Researcher: The target is a bacterial DUF5659 domain-containing protein: MVSAARAYEEIVDFLAAGTTPGTLVAFRPSEGTRARVSYLIDREKTDSLSSEERSELDHYLQLEHLMRLAKARARHLMTS

The starting design is an 86-residue minibinder: SEEVVLELFVIIGVVAYKLRVAVRYAKDSGNKEAIQEAKDIVKRIVSGNPIAAKLFEKAEKKQGGDPVKTLPLLERLLREELAAQS

A model of the two together, with the target as the first chain:
């Protein structure tokens, strides 16, 4: 089965589909993605992350941070 | 247009973050596959933007597909394009 369940895959698919300011501001990770991230964070807290899980969490956190910056810029475009 | 500028800003951010993390990981582990993985993710993301996709192809062609050299060149080309759009 394709690993579409990795935490960052939803953000990657969203960006690859192309964005407008409106779709960018409206984007929120699904409940499934948020649950996966919570799981990885909990495992990090107990030093239980595998190297693959650490890489997955790192990729997600990078993209999530980028999304926050992009949404702020998109909001500015929409309210100006 | 401002929408083009927004998309380029997002894509530049993706390239910069993925390159930085992949290089750190490759340096720490001695495994350069992380940089190839970063290039593959960037390729998926730029496919949704015709300008970025063309610049990715240009950078890849110029660097012979080498992910260590392709991603920095792509970032430079994208920043030049953003400046031209501004």
């Amino acid at each position: 089965m394709v690993s579409a369940a990795r935490a960052y895959e939803e953000i990657v698919d969203f960006l690859a589909a192309g964005t407008t300011p409106g779709t960018l501001v409206a984007f929120r990770p699904s409940e499934g993605t948020r649950a996966r991230v919570s799981y990885l964070i909990d495992r990090e807290k107990t030093d239980s992350l595998s190297s693959e899980e650490r890489s997955e969490l790192d990729h997600y956190l990078q993209l999530e941070h980028l999304m926050r910056l992009a949404k702020a810029r998109a909001r500015h475009l929409m309210t100006s | 247009s401002e929408e083009v500028v927004l998309e380029l800003f997002v894509i530049i951010g993706v390239v910069a973050y993925k390159l930085r993390v992949a290089v750190r990981y490759a340096k720490d582990s001695g495994n350069k596959e992380a940089i190839q993985e970063a290039k593959d993710i960037v390729k998926r993301i730029v496919s949704g933007n015709p300008i970025a996709a063309k610049l990715f192809e240009k950078a890849e062609k110029k660097q012979g597909g080498d992910p260590v050299k392709t991603l920095p060149l792509l970032e430079r080309l994208l920043r030049e394009e953003l400046a031209a759009q501004s």

Where do they meet?

Modeller: On a mostly helical surface. The binder's first helix lies against target residues including His59, Leu66, Arg73 and Leu77, while its second meets the target's Glu9, Val12, Asp13, Leu15 and Ala16. All structures and outcomes here are computed predictions, untested by experiment.

Researcher: What does Glu2Pro/Ala34Lys do to the binder?

Modeller: Predicted binding is greatly improved, and this mutant becomes the template. Pro2 rests on target Leu77 as the glutamate did, and Lys34 brushes target Ser51 and Ser55, where alanine had no stable contact. Proline often suits the start of a helix, and lysine may complement the nearby acidic surface, but neither swap can be credited alone.

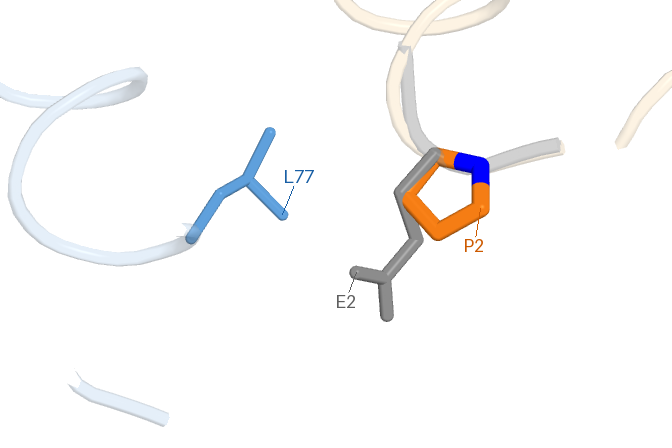
Glu2Pro beside target Leu77, with the old side chain gray, the new one orange and target residues blue. Each close-up shows one of several predicted models, with close polar atoms joined by dashes; some don't hold up in repeat predictions, and the text doesn't count them.

Researcher: What about Phe9Glu/Gly13Glu, in the first helix?

Modeller: The pair is predicted to be damaging. Binder position 9 trades packing against target Arg73 for a salt bridge with it, while position 13 still only grazes target Leu66. A charge beside that leucine may cost more than the bridge returns.

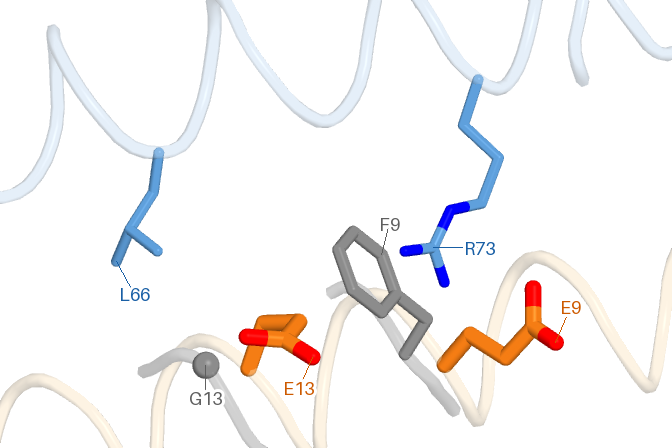
Phe9Glu/Gly13Glu with target Leu66 and Arg73.

Researcher: And Glu7Ala/Phe9Ser?

Modeller: Predicted binding is improved, so both swaps join the template. Ala7 gives up faint contacts with target Gly18 and Thr19, and Ser9 hardly reaches target Arg73. Meanwhile, binder Val14 and Lys18 gain packing against target Leu63. The smaller side chains may let the helix settle differently.

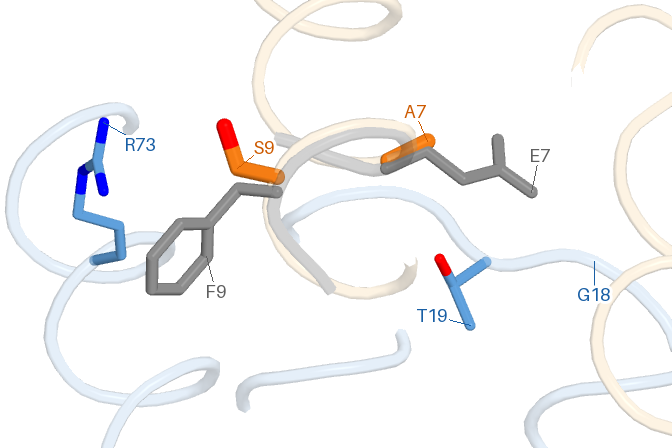
Glu7Ala/Phe9Ser with target Gly18, Thr19 and Arg73.

Researcher: How does Tyr17Phe/Ile41Thr fare?

Modeller: Predicted binding is sharply reduced, and the binder cannot be placed reliably. In the template, Tyr17 lies against target Gln62 and Leu66, and Ile41 against target Tyr8 and His59. One swap removes a hydroxyl, and the other makes a hydrophobic side chain smaller and polar. Either could be responsible.

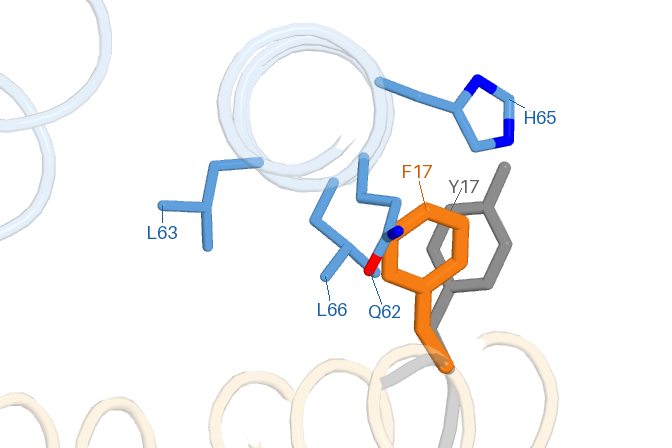
Tyr17Phe, laid onto the template's pose, with target Gln62, Leu63, His65 and Leu66.

Researcher: What happens with Ile41Asn alone?

Modeller: It is predicted to be severely damaging. No dependable pose emerges, so the asparagine's contacts are unknown. I infer that the surface formed by target Tyr8 and His59 needs a nonpolar partner on the binder's second helix, which would fit the threonine mutant too.

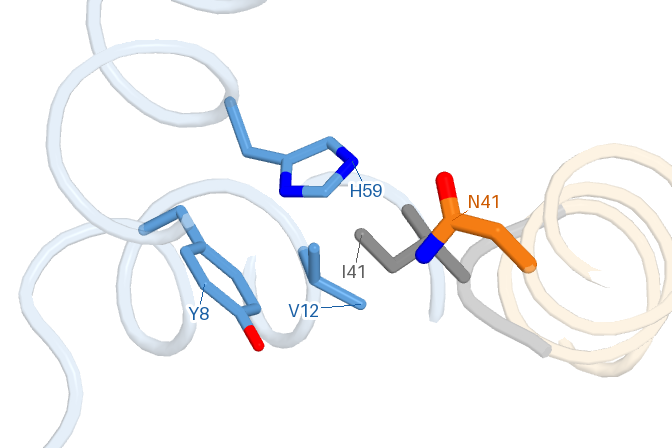
Ile41Asn with target Tyr8, Val12 and His59.

Researcher: Further along that helix, what of Arg44Lys/Ile45Tyr?

Modeller: Predicted binding is greatly reduced, again with an uncertain placement. The template's Arg44 forms salt bridges with target Glu9 and Asp13, and its Ile45 sits against target Val12 and Leu15. Lysine keeps the charge but changes its geometry, while tyrosine adds considerable bulk. Crowding is plausible, though the pair does not separate the causes.

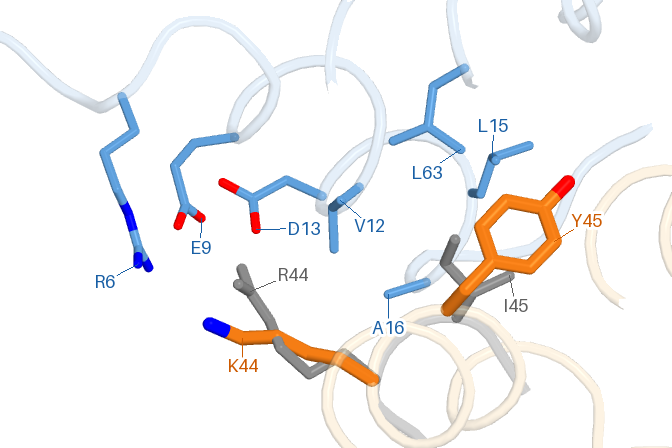
Arg44Lys/Ile45Tyr, laid onto the template's pose, with target Glu9, Val12, Asp13 and Leu15 among the residues drawn.

Researcher: And Glu37Met/Ile41Phe?

Modeller: This mutant is predicted to be highly damaging and has no trustworthy pose. Methionine cannot replace the hydrogen bonds from binder Glu37 to target Ser55 and His59. Phenylalanine keeps position 41 hydrophobic, but its ring may not fit where isoleucine meets target Tyr8 and His59. The blame could lie with either swap or both.

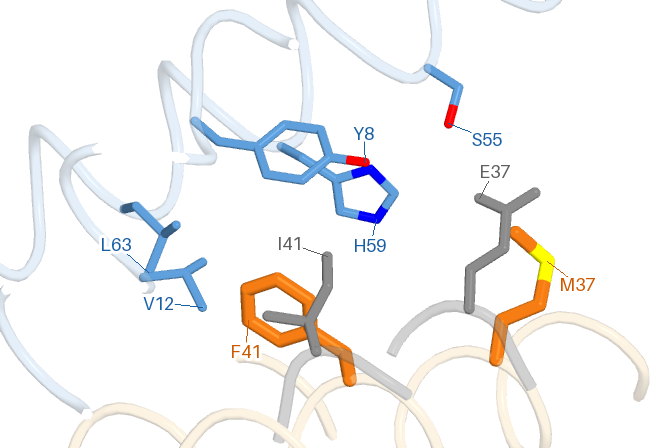
Glu37Met/Ile41Phe with target Tyr8, Val12, Ser55, His59 and Leu63.

Researcher: Back on the first helix, what does Lys18Phe do?

Modeller: It is predicted to be strongly advantageous and is carried into the template. The lysine hydrogen-bonded to target His59 and Gln62 and lay against His59 and Leu63. Phenylalanine keeps only the His59 packing, but its binder neighbor Tyr17 now packs against that histidine too, hydrogen-bonding to its side chain and backbone. Aromatic rings seem to enclose His59 well, without the cost of partly burying a charge.

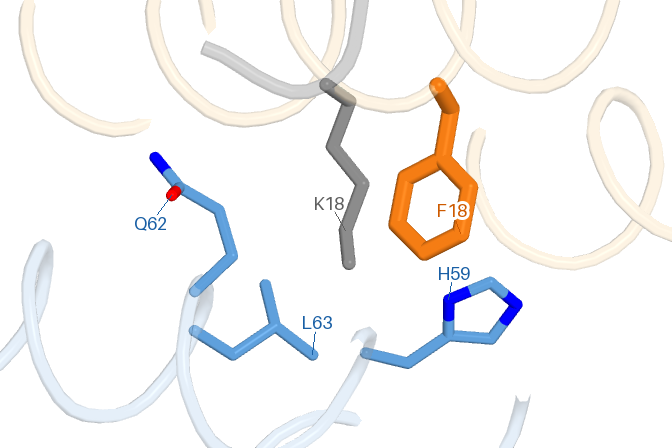
Lys18Phe with target His59, Gln62 and Leu63.

Researcher: How about Tyr17Leu?

Modeller: Predicted binding is reduced. Leucine still contacts target Gln62 and picks up Leu63, but loses the tyrosine's packing and hydrogen bonds with target His59. Added hydrophobic contact, including binder Phe18 against target Tyr8 and Leu63, apparently does not compensate.

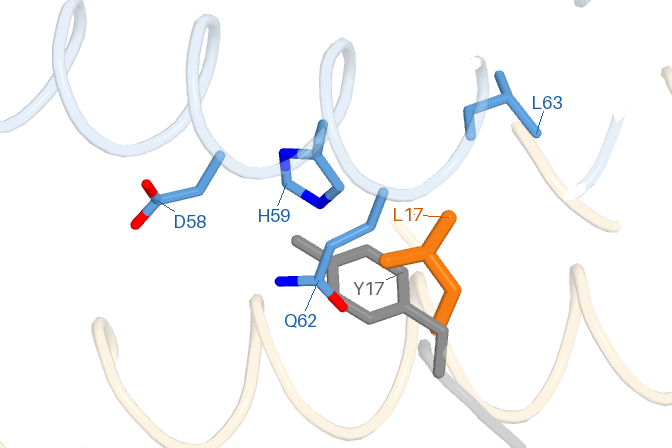
Tyr17Leu with target Asp58, His59, Gln62 and Leu63.

Researcher: What is the prediction for Ile45Phe?

Modeller: The swap is predicted to be very damaging. The ring keeps isoleucine's contacts with target Val12 and Leu15 and reaches Leu63, yet binder Tyr17 loses its hydrogen bond to the backbone of target His59. Extra bulk here may shift the binder out of position, which would also fit the earlier tyrosine at 45.

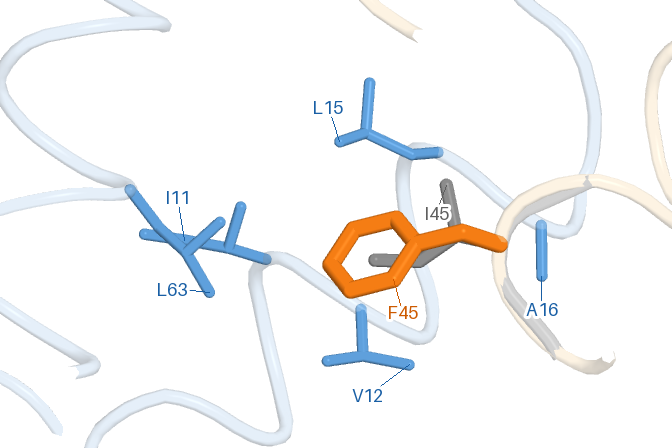
Ile45Phe with target Ile11, Val12, Leu15, Ala16 and Leu63.

Researcher: And Val10Ile/Val14Ile?

Modeller: Predicted binding is essentially unchanged, so the template keeps its valines. They only skim the target, whereas Ile10 rests on target Leu24 and Ala70, and Ile14 on target Leu63. There seems to be room for slightly larger side chains, but filling it brings no clear benefit.

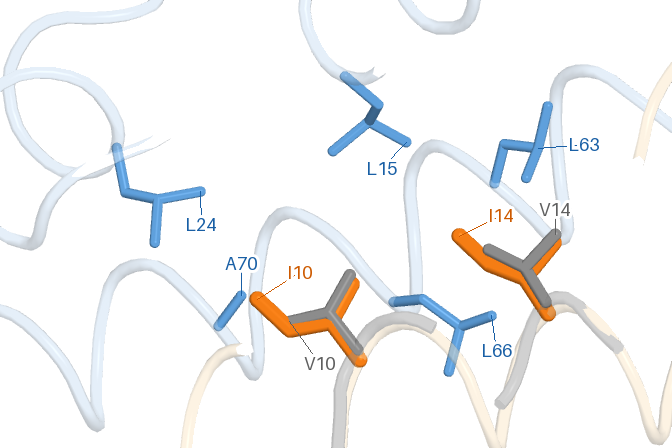
Val10Ile/Val14Ile with target Leu15, Leu24, Leu63, Leu66 and Ala70.

Researcher: What comes of Arg44Met/Ile45Ser?

Modeller: The pair is predicted to be tolerated, though it is not carried forward. Met44 stays against target Val12 but loses the salt bridges to Glu9 and Asp13, and Ser45 makes only light contact with target Val12, Leu15 and Ala16. Binder Val14 and Phe18 gain packing against target Leu63, perhaps offsetting the losses. In this combination the bridges are dispensable, and position 45 appears to accept shrinking more readily than growth.

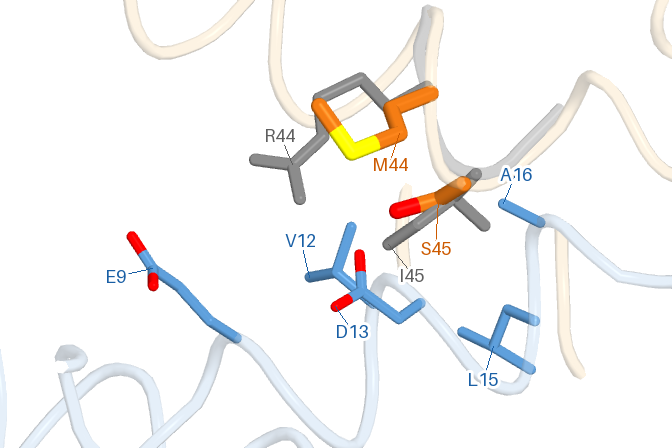
Arg44Met/Ile45Ser with target Glu9, Val12, Asp13, Leu15 and Ala16.

Researcher: What about Gly48Phe, in the second helix?

Modeller: Predicted binding is reduced. Glycine forms a backbone-to-backbone hydrogen bond with target Ala16, and phenylalanine replaces it with packing against Ala16 and Ala17. Having no side chain probably lets the two backbones approach closely.

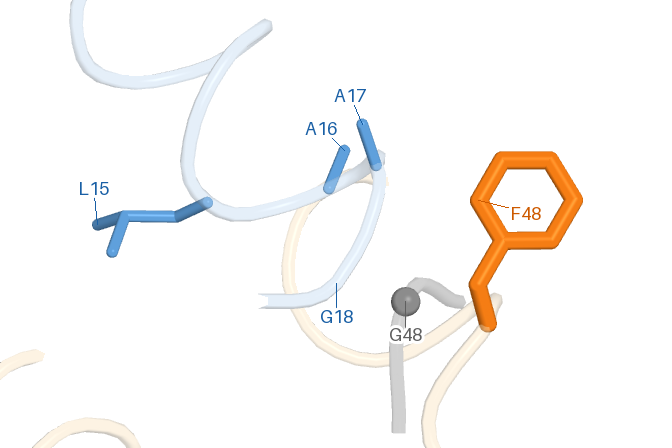
Gly48Phe with target Leu15, Ala16, Ala17 and Gly18.

Researcher: How does Phe18Leu compare with the template?

Modeller: It is predicted to be damaging. Leucine still lies against target His59, but binder Val21 loses its contact with that histidine, and binder Glu37 loses a salt bridge to target Arg6. Hydrophobicity alone seems insufficient at 18, where the ring's size or flat face may matter.

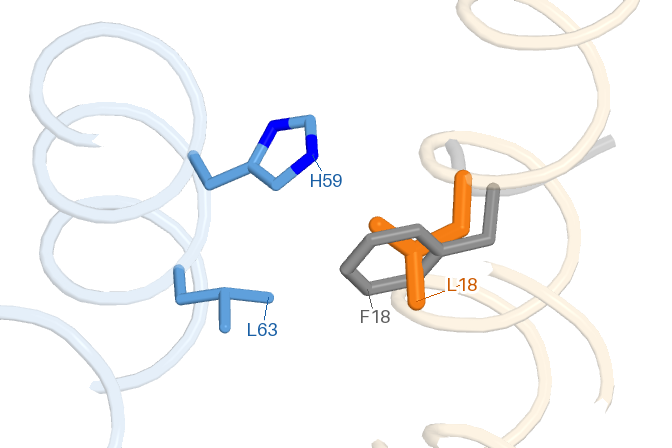
Phe18Leu with target His59 and Leu63.

Researcher: And Ser9Leu/Pro50Ser?

Modeller: Predicted binding is about the same, and the template stands. Leu9 packs against target Arg73, which serine only brushes, while position 50, in the binder's third helix, has no lasting target contact either way. Together with the earlier mutant that removed Phe9, this suggests that packing from position 9 adds little.

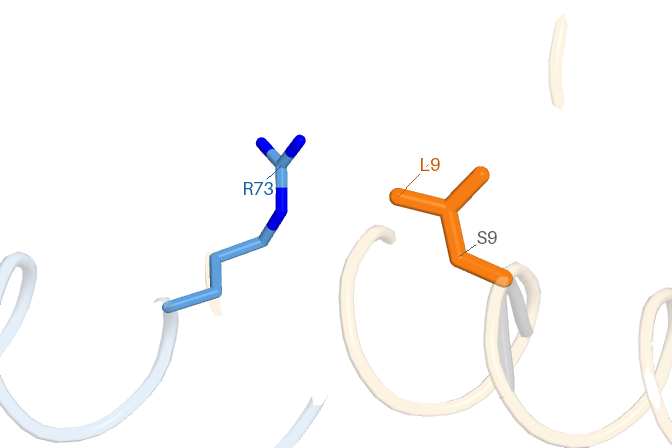
Ser9Leu with target Arg73.

Researcher: What does Phe18Thr/Gly48Thr give?

Modeller: Reduced predicted binding. Thr18 scarcely reaches target His59 and Leu63, and binder Tyr17 loses its hydrogen bonds and packing with His59. Thr48 hydrogen-bonds to the backbone of target Ala16, in place of glycine's backbone-to-backbone bond. The changes fit the idea that Phe18 supports Tyr17, although either swap may contribute.

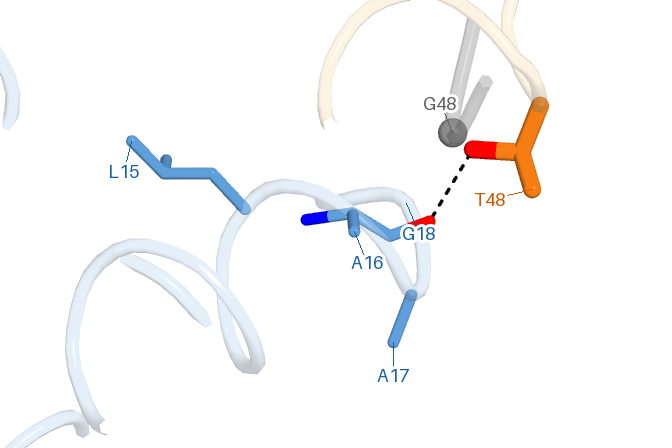
Gly48Thr with target Leu15, Ala16, Ala17 and Gly18.

Researcher: And Leu6Tyr/Tyr17Thr?

Modeller: That mutant is predicted to be severely damaging. Binder Leu6 nestles among target Leu24, Ala70, Arg73, Ala74 and Leu77. Tyrosine keeps Leu24 and Leu77 but shifts toward target Pro21, hydrogen-bonding to Thr19 and the backbone of Thr20, and binder Pro2 leaves target Leu77. Binder Thr17 retains target Gln62 but loses His59. Both patches are disturbed, so the loss cannot be assigned to one swap.

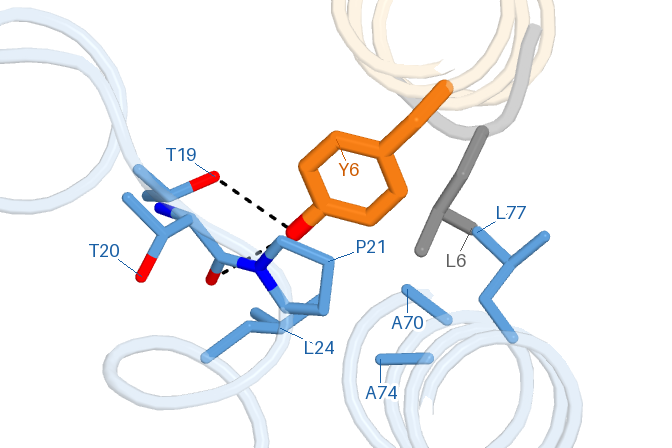
Leu6Tyr with target Thr19, Thr20, Pro21, Leu24, Ala70, Ala74 and Leu77.

Researcher: Which design is best overall?

Modeller: The template carrying Glu2Pro/Glu7Ala/Phe9Ser/Lys18Phe/Ala34Lys. Its predicted binding is greatly improved over the start, and its interface is modelled with confidence. Its sequence is: SPEVVLALSVIIGVVAYFLRVAVRYAKDSGNKEKIQEAKDIVKRIVSGNPIAAKLFEKAEKKQGGDPVKTLPLLERLLREELAAQS

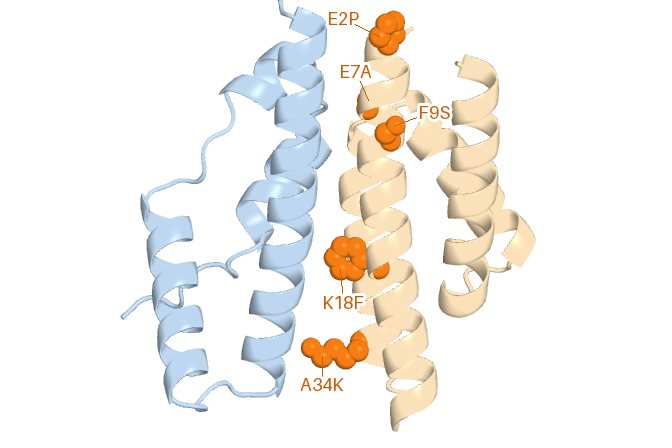
The whole final complex, with the target pale blue, the binder pale orange and side chains that differ from the start as orange spheres.

Researcher: So what does this target want from a binder?

Modeller: The predictions favor aromatic side chains around target His59: phenylalanine at binder position 18, and tyrosine at 17 to supply packing and hydrogen bonds. Leucine is a poorer choice at either. On the second helix, they favor isoleucine at 41 against target Tyr8, nothing bulkier than isoleucine at 45 beside target Val12 and Leu15, and glycine at 48 for the backbone bond to target Ala16.

The best design also sets Pro2 and Leu6 against the patch around target Leu77, pairs Lys34 with target Glu52 and Glu37 with target Arg6, and has small residues at 7 and 9. Support for these is less direct, since each changes only alongside another swap. Binder Arg44 bridges to target Glu9 and Asp13, but appears replaceable.

The predictions argue against a polar residue at binder position 41, an aromatic ring at 45 or 48, and glutamates at 9 and 13 together. They give little reward for extra contacts as such, especially when those come with a disturbed fit around target His59.